A nanobody against a bacterial nucleotidyl transferase domain protein

The target is a bacterial protein containing a polymerase nucleotidyl transferase domain, and the binder is a 117-residue nanobody.

Target sequence, possibly one domain of the protein: MDIDFEMEIKSITAQIVQKYGPEKIILFGSAARGAVGPDSDADFLIIKSQTPYYGADRIRELSRLIDRDIPVDFLVYRPEEFEKRPQMGDPFLKAILKEGKVLYG

Starting nanobody: QLQLVESGGGLVQAGGSLRLSCTASGSVYIAGWFRQGPGKEREFVASINWNDGSTYYVDSVKGRFTISRDNAKNTLYLQMNSLKSEDTAVYYCAASSSEYGGGYAHWGKGTRVTVSS

In silico complex, binder last:
Amino acid sequence: MDIDFEMEIKSITAQIVQKYGPEKIILFGSAARGAVGPDSDADFLIIKSQTPYYGADRIRELSRLIDRDIPVDFLVYRPEEFEKRPQMGDPFLKAILKEGKVLYG
Amino acid sequence: QLQLVESGGGLVQAGGSLRLSCTASGSVYIAGWFRQGPGKEREFVASINWNDGSTYYVDSVKGRFTISRDNAKNTLYLQMNSLKSEDTAVYYCAASSSEYGGGYAHWGKGTRVTVSS
């Protein structure tokens, strides 16, 4: 992983921890696998108890707080959603749990 | 159980200054200030990491507010300068006692700041 990209991941993680205060942060996708290119996004799964009902509102709330120099995608789940969705067969979340890297929590 | 007690709120003229304090009863990993203005949702204001001293601010307060800590008194401060009417809010101290996650699990009851024009 490029050292600048890795440092940016650390910067984003510290901001999320201190500005947003989630329970857990998981890096997933190509960044978690170390397979990054010049157009790669950093994909973050955020576990937070008190969030708006709709996912888009959660992402908007978080995105306003975080300064970043690379493209990012945020996904924000409540703890109960994170625990229940793999049991319901969600292939997207199963992939995150298999290959994700826990950055916080 | 970590307890947080805020003080220092009050009425102040626009352009004025005010210093908020928050005393913690135990170990702190991260601590910060949040505020809730009339008819608005609670928003992040500033935070400090107790271990490495790193700080973050919401853009609207950068250059005007300074967060700091006093380890001997286990106290968090927010120095608020050049106050504006939009800074009117109840300010909440929040903290995590653990680097193992859980986020801002501990909250004070808040202290009211009113900025008059």

The site comprises a target helix bearing Ala14, Gln15, Val17, Gln18 and Lys19, the stretch from Gly21 to Glu23 that follows, and the chain end at Tyr104 and Gly105. Numbering is sequential along each chain, with no antibody scheme, and residues below are the nanobody's unless assigned to the target. All structures and effects on binding given here are computed predictions, not laboratory measurements.

1. The first mutant combines Ser47 to Gln, Tyr56 to Asn, Gly101 to Tyr and Tyr104 to His. Ser47 and Tyr104 hydrogen-bond to target Gln18, Tyr56 lies against the target helix, and Gly101 grazes target Glu23, Tyr104 and Gly105. Predicted affinity is far lower than for the starting design, which remains the running best. No reliable pose emerges, so contacts cannot show which edit matters.

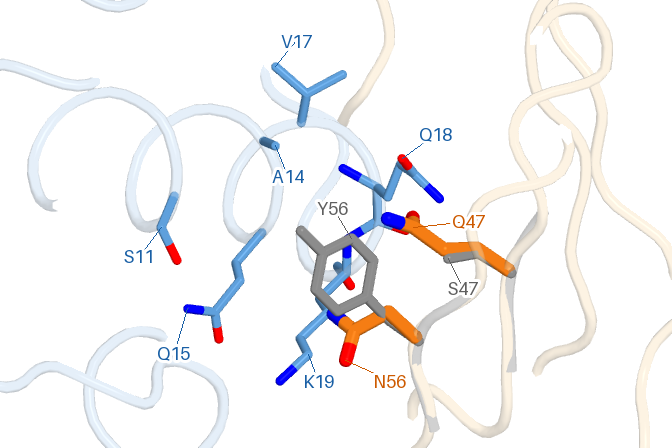
Tyr56 to Asn and Ser47 to Gln near target Gln15, Gln18 and Lys19, with old side chains gray, new ones orange and target residues blue. Each close-up shows one of several predicted models, with close polar atoms joined by dashes; a bond that most other predictions lack is treated as absent in the text.

2. Tyr56 to Met is paired with Ser97 to Pro. The tyrosine covers target Ala14, Gln15, Gln18 and Lys19, while the serine has no lasting contact. Predicted affinity is higher, and both edits enter the running best. Met56 covers the same four residues, suggesting that a long nonpolar chain can stand in for the ring. Pro97 makes no steady contact but may stiffen its loop; the gain cannot be assigned to either edit.

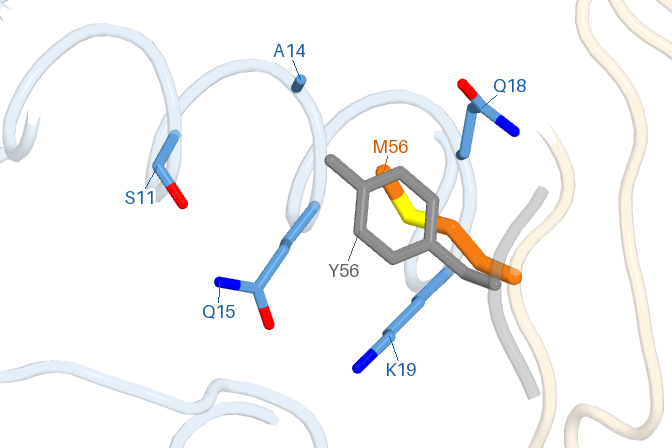
Tyr56 to Met beside target Ala14, Gln15, Gln18 and Lys19.

3. The edits are Tyr29 to Met, Ile48 to His, Asn49 to Tyr and Gly102 to Asp. The first three positions only brush the target, whereas Gly102 hydrogen-bonds to target Glu23, backbone to backbone. The mutant has far lower predicted affinity and is set aside. Its placement is uncertain, though an aspartate could be repelled by that glutamate or distort the backbone pairing.

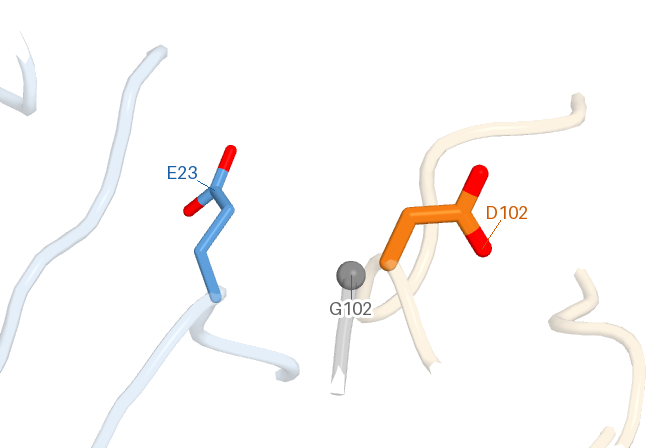
Gly102 to Asp beside target Glu23.

4. Ile30 to Val and Ser54 to Thr accompany Met56 to Tyr. Ile30 rests on target Val17, Ser54 makes two hydrogen bonds to target Gln18, and Met56 spans the helix face. Predicted affinity is higher, making this the running best. Val30 reaches both target Val17 and Gln18, Thr54 keeps only the bond from its backbone, and Tyr56 takes over the methionine's contacts. Phe44 loses its packing on target Leu65. A closer fit around target Gln18 may be responsible, but no edit is isolated.

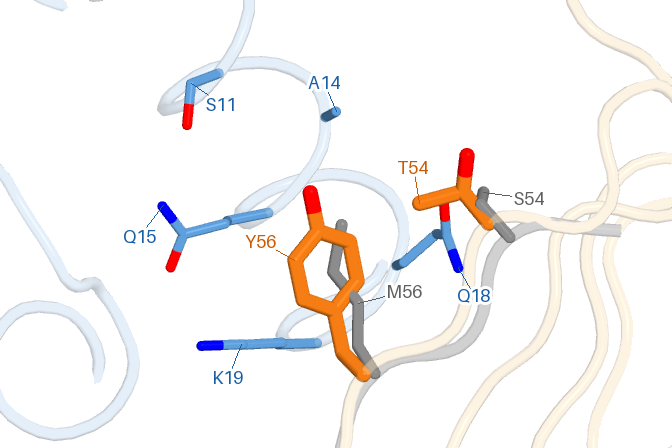
Met56 to Tyr and Ser54 to Thr near target Ala14, Gln15, Gln18 and Lys19.

5. Tyr29 to Trp, Asn49 to Tyr, Glu99 to Phe and Tyr100 to Arg replace four residues that scarcely meet the target. Predicted affinity falls far below that of the running best, which stands. The complex is not modelled reliably; added bulk at the rim may crowd the interface or reshape the loops.

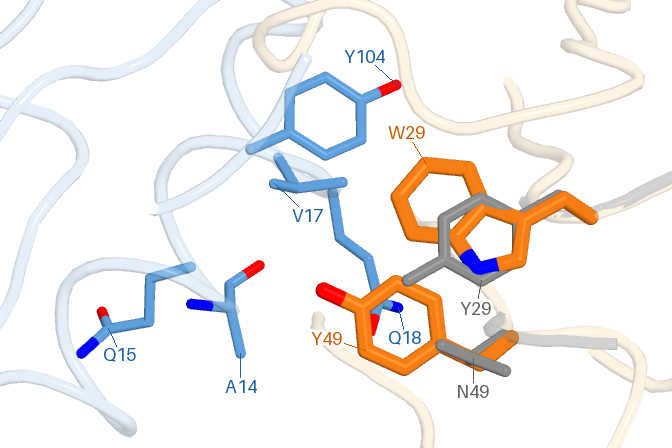
Asn49 to Tyr and Tyr29 to Trp near target Val17, Gln18 and Tyr104.

6. This mutant carries Ala31 to Met, Thr55 to Ala, Ser96 to Ile and Glu99 to Pro. Ala31 has no steady contact, Thr55 skims target Gln18, and Ser96 and Glu99 skim target Tyr104. Predicted affinity is higher, and all four edits are carried forward. Ile96 now packs against target Val17, Pro99 remains marginal, and Met31 and Ala55 have no steady partners. The Gly102 backbone gains a hydrogen bond to target Tyr104, while Val30 leaves target Val17 and Gly103 loses its backbone bond to target Pro22. Hydrophobic packing by Ile96 and a stiffer loop are plausible contributors that cannot be separated.

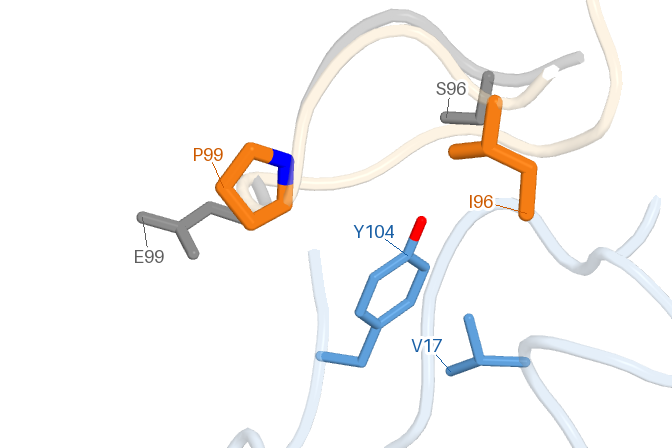
Ser96 to Ile and Glu99 to Pro near target Val17 and Tyr104.

7. Tyr29 to Trp, Tyr56 to Thr and Tyr100 to Ser alter two peripheral tyrosines and, at position 56, the one covering the target helix. The result is a far lower predicted affinity, and nothing is kept. There is no dependable pose, but threonine is probably too short to span the surface that tyrosine or methionine covers.

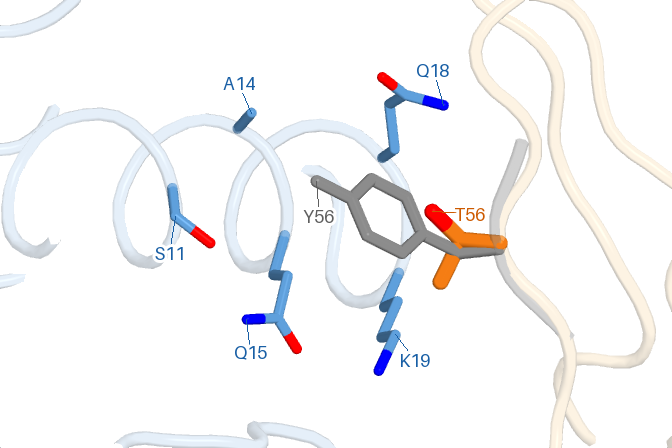
Tyr56 to Thr beside target Ala14, Gln15, Gln18 and Lys19.

8. Tyr56 to Val comes with Gly102 to Leu. The tyrosine contacts four target helix residues, and the glycine backbone bonds to target Glu23 and Tyr104. Predicted affinity is far lower, leaving the running best unchanged. Val56 reaches only target Gln18 and Lys19, Leu102 loses both hydrogen bonds, and Ser47 no longer packs against target Gln18. Two parts of the interface thus appear to weaken together.

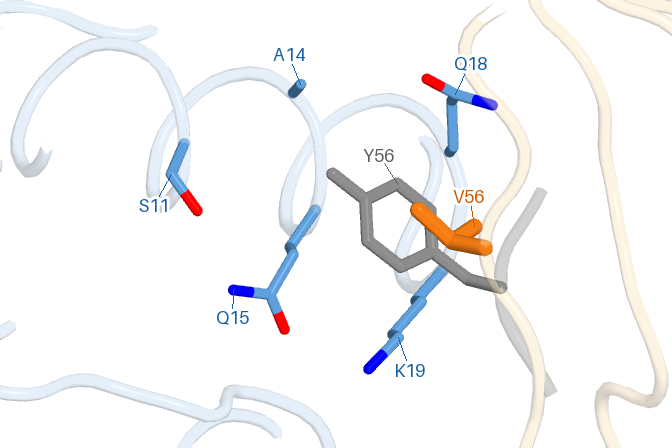
Tyr56 to Val beside target Ala14, Gln15, Gln18 and Lys19.

9. Four edits fall in one loop: Tyr100 to Phe, Gly101 to Arg, Gly102 to Leu and Tyr104 to Arg. The first two positions touch lightly, Gly102 makes its two bonds, and Tyr104 packs against target Gln18 and Gly21 while bonding to the former's backbone. With far lower predicted affinity, the mutant is dropped. No clear pose results; the loop may lie too close to the target to accept side chains at its glycines.

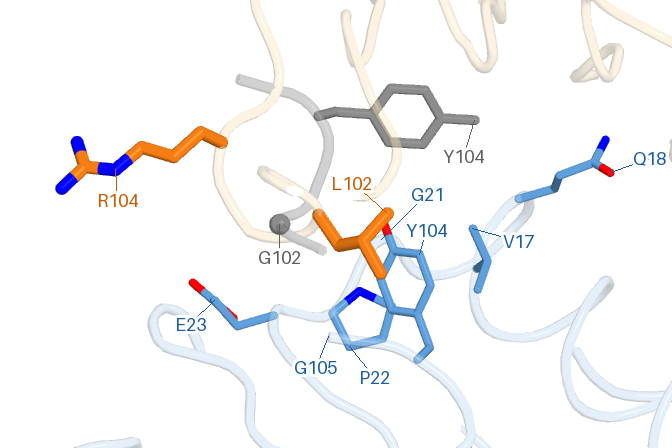
Gly102 to Leu and Tyr104 to Arg near target Gln18, Gly21, Glu23 and Tyr104.

10. Tyr29 to Phe, Ala55 to Thr, Pro97 to Thr and Tyr100 to Pro change positions with little or no target contact. Predicted affinity is far lower, and the running best stays. Pro100 packs against target Tyr104 and Gly103 regains its bond to target Pro22, but Ile96 leaves target Val17 and Gly102 loses its bond to target Glu23. Removing one proline and adding another probably reshapes the loop, with the new contacts failing to repay those lost.

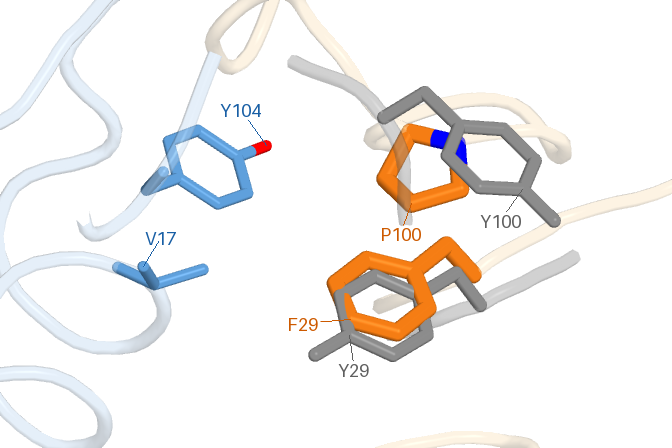
Tyr29 to Phe and Tyr100 to Pro near target Val17 and Tyr104.

11. Next come Tyr56 to Asn, Tyr100 to Arg, Gly102 to Ile and Tyr104 to Phe. Tyr100 is peripheral, but the others hold the target's helix, Glu23 and Gln18 backbone, respectively. Predicted affinity is far lower, and the edits are discarded. The binding geometry is unresolved, although phenylalanine lacks the hydroxyl for hydrogen bonding and asparagine offers little packing surface.

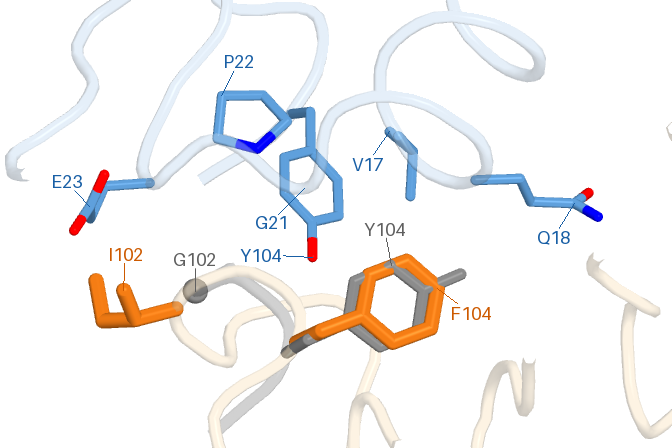
Gly102 to Ile and Tyr104 to Phe near target Gln18, Gly21 and Glu23.

12. Thr54 to His, Gly101 to Trp and Tyr104 to Asn replace two hydrogen-bond partners of target Gln18 and a glycine near the target's chain end. The mutant is rejected, its predicted affinity far lower. No trustworthy pose is found; tryptophan may not fit, and asparagine may fall short of the tyrosine's reach.

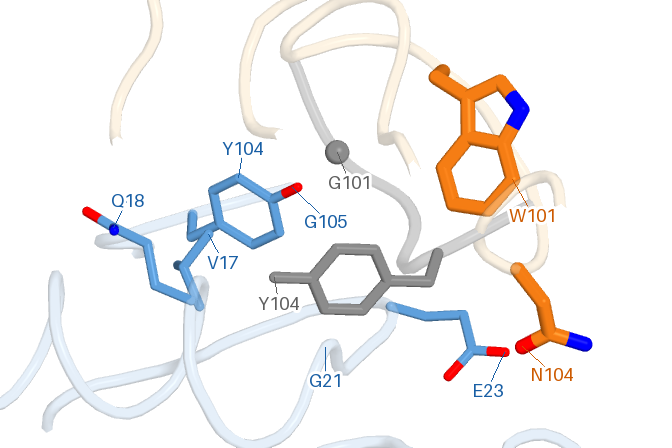
Gly101 to Trp and Tyr104 to Asn near target Gln18, Glu23, Tyr104 and Gly105.

13. Val30 to Gly joins Gly101 to Asp. The valine packs against target Gln18, and the glycine grazes target Glu23, Tyr104 and Gly105. Predicted affinity is far lower, so neither edit is retained. Without a settled pose, lost packing and repulsion from target Glu23 are only possible explanations.

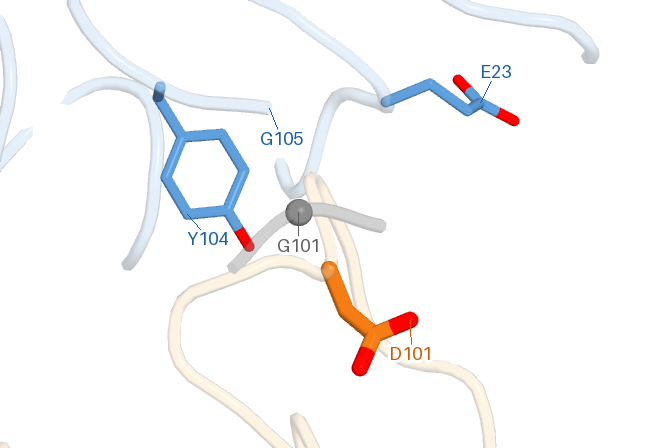
Gly101 to Asp near target Glu23, Tyr104 and Gly105.

14. Ser47 to Ile is combined with Gly103 to Tyr. The serine bonds to both backbone and side chain of target Gln18, and the glycine brushes target Gly21 and Pro22. Far lower predicted affinity leaves the running best in place. The pose is uncertain, but isoleucine cannot replace the serine hydroxyl, and either larger residue could cause crowding.

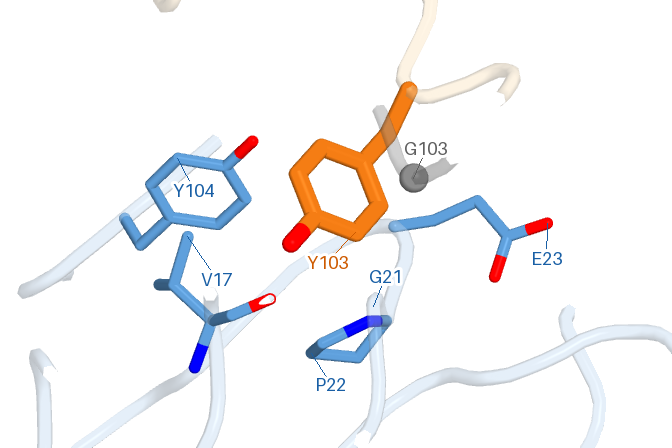
Gly103 to Tyr near target Gly21, Pro22 and Glu23.

15. Tyr100 to Val and Gly101 to Phe alter neighbours in light contact with target Gly105. Predicted affinity comes out far lower, and both are abandoned. No firm placement is obtained. Every replacement of Gly101 so far accompanies a large loss, suggesting a need for its small size or backbone freedom.

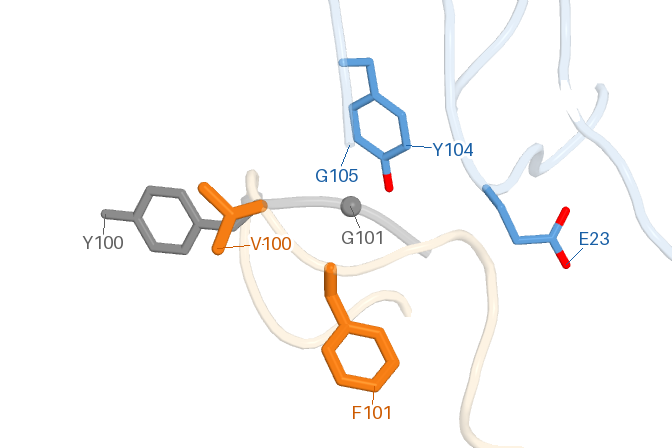
Tyr100 to Val and Gly101 to Phe near target Glu23, Tyr104 and Gly105.

16. Asn49 to Leu is made with Gly102 to Leu. The asparagine only skims target Gln18, whereas the glycine bonds to target Glu23 and Tyr104. Predicted affinity is far lower, and the running best holds. There are no reliable contacts to inspect, but the bonds lost by Leu102 in mutant 8 suggest a cause.

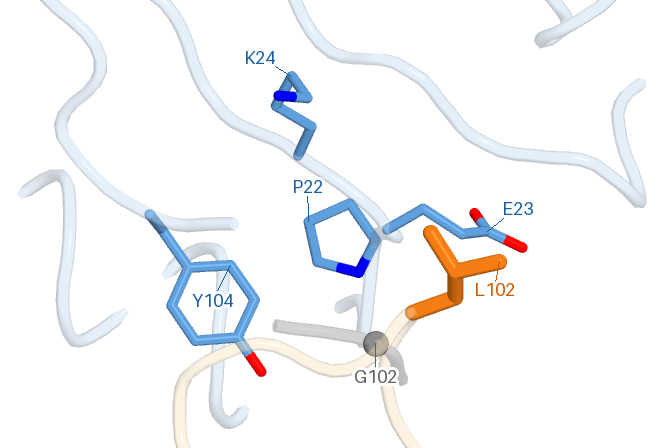
Gly102 to Leu near target Pro22, Glu23, Lys24 and Tyr104.

17. Ser47 to Tyr and Tyr104 to His change both residues that bond to the backbone of target Gln18. The pair gives far lower predicted affinity and is not kept. The model finds no convincing arrangement; tyrosine may be too large for the first position and histidine too short for the second.

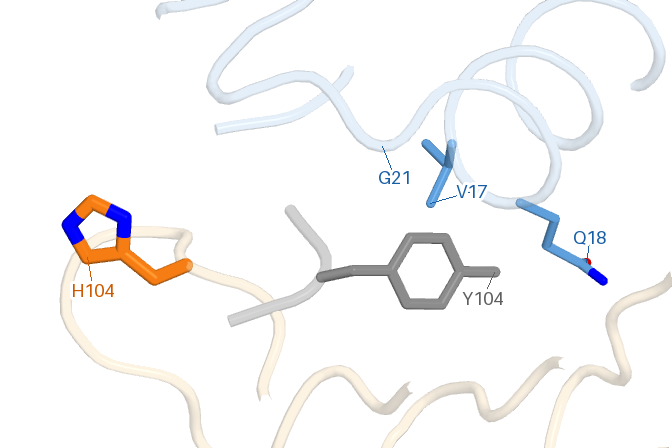
Tyr104 to His near target Val17, Gln18 and Gly21.

18. Gly101 to Lys and Gly102 to Phe add side chains where the loop meets target Glu23 and Tyr104. Predicted affinity is far lower, and the running best is unchanged. The nanobody shifts: both new residues graze target Tyr77, Phe102 also brushes target Glu81 and Phe82, and Ile96 leaves target Val17. The backbone bonds at position 102 vanish, probably because the enlarged loop no longer fits its former seat.

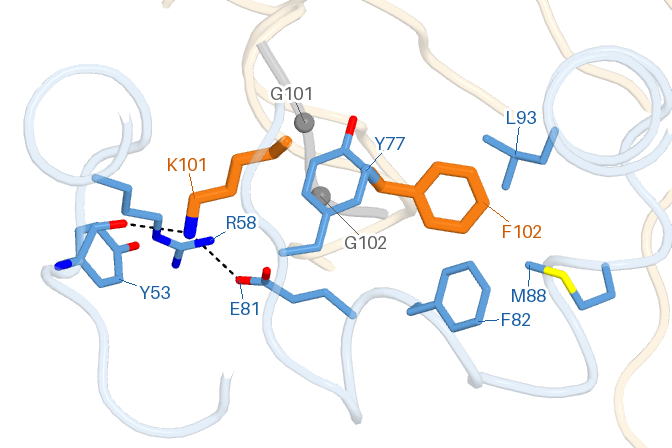
Gly102 to Phe and Gly101 to Lys near target Tyr77, Glu81 and Phe82.

The best design overall is mutant 6, with a confidently modelled interface and far higher predicted affinity than the starting design. It carries Val30, Met31, Thr54, Ala55, Ile96, Pro97 and Pro99, with Tyr56 restored.

Final nanobody: QLQLVESGGGLVQAGGSLRLSCTASGSVYVMGWFRQGPGKEREFVASINWNDGTAYYVDSVKGRFTISRDNAKNTLYLQMNSLKSEDTAVYYCAAIPSPYGGGYAHWGKGTRVTVSS

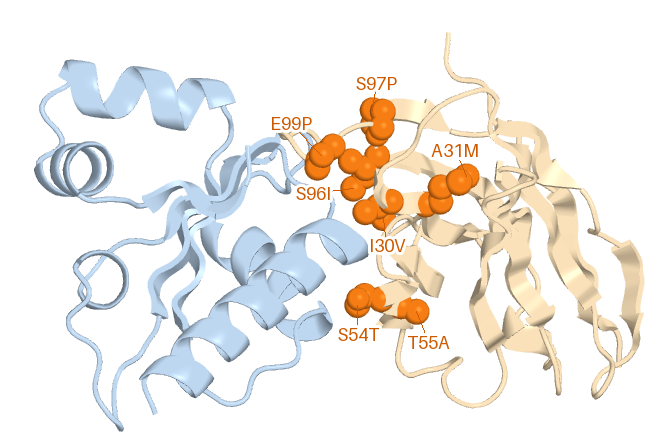
The final complex, with the target pale blue, the nanobody pale orange and side chains that differ from the start as orange spheres.

The predictions favor a binder that surrounds target Gln18. A small hydroxyl side chain at 47, a tyrosine at 104 and the backbone at 54 supply hydrogen bonds, and a branched nonpolar residue at 30 adds packing. Position 56 suits a side chain long enough to cover the helix, tyrosine or methionine. Phe44 packs against target Lys19 and a hydrophobic Ile96 against target Val17. Glycines at 101 to 103, in a loop with prolines at 97 and 99, appear to let the backbone at 102 bond to target Glu23 and Tyr104.

The predictions disfavor side chains on those glycines, larger residues at 47, short ones at 56 and replacement of the nanobody's Tyr104. Because every mutant combines edits, these preferences are inferred from patterns across mutants and not from single substitutions.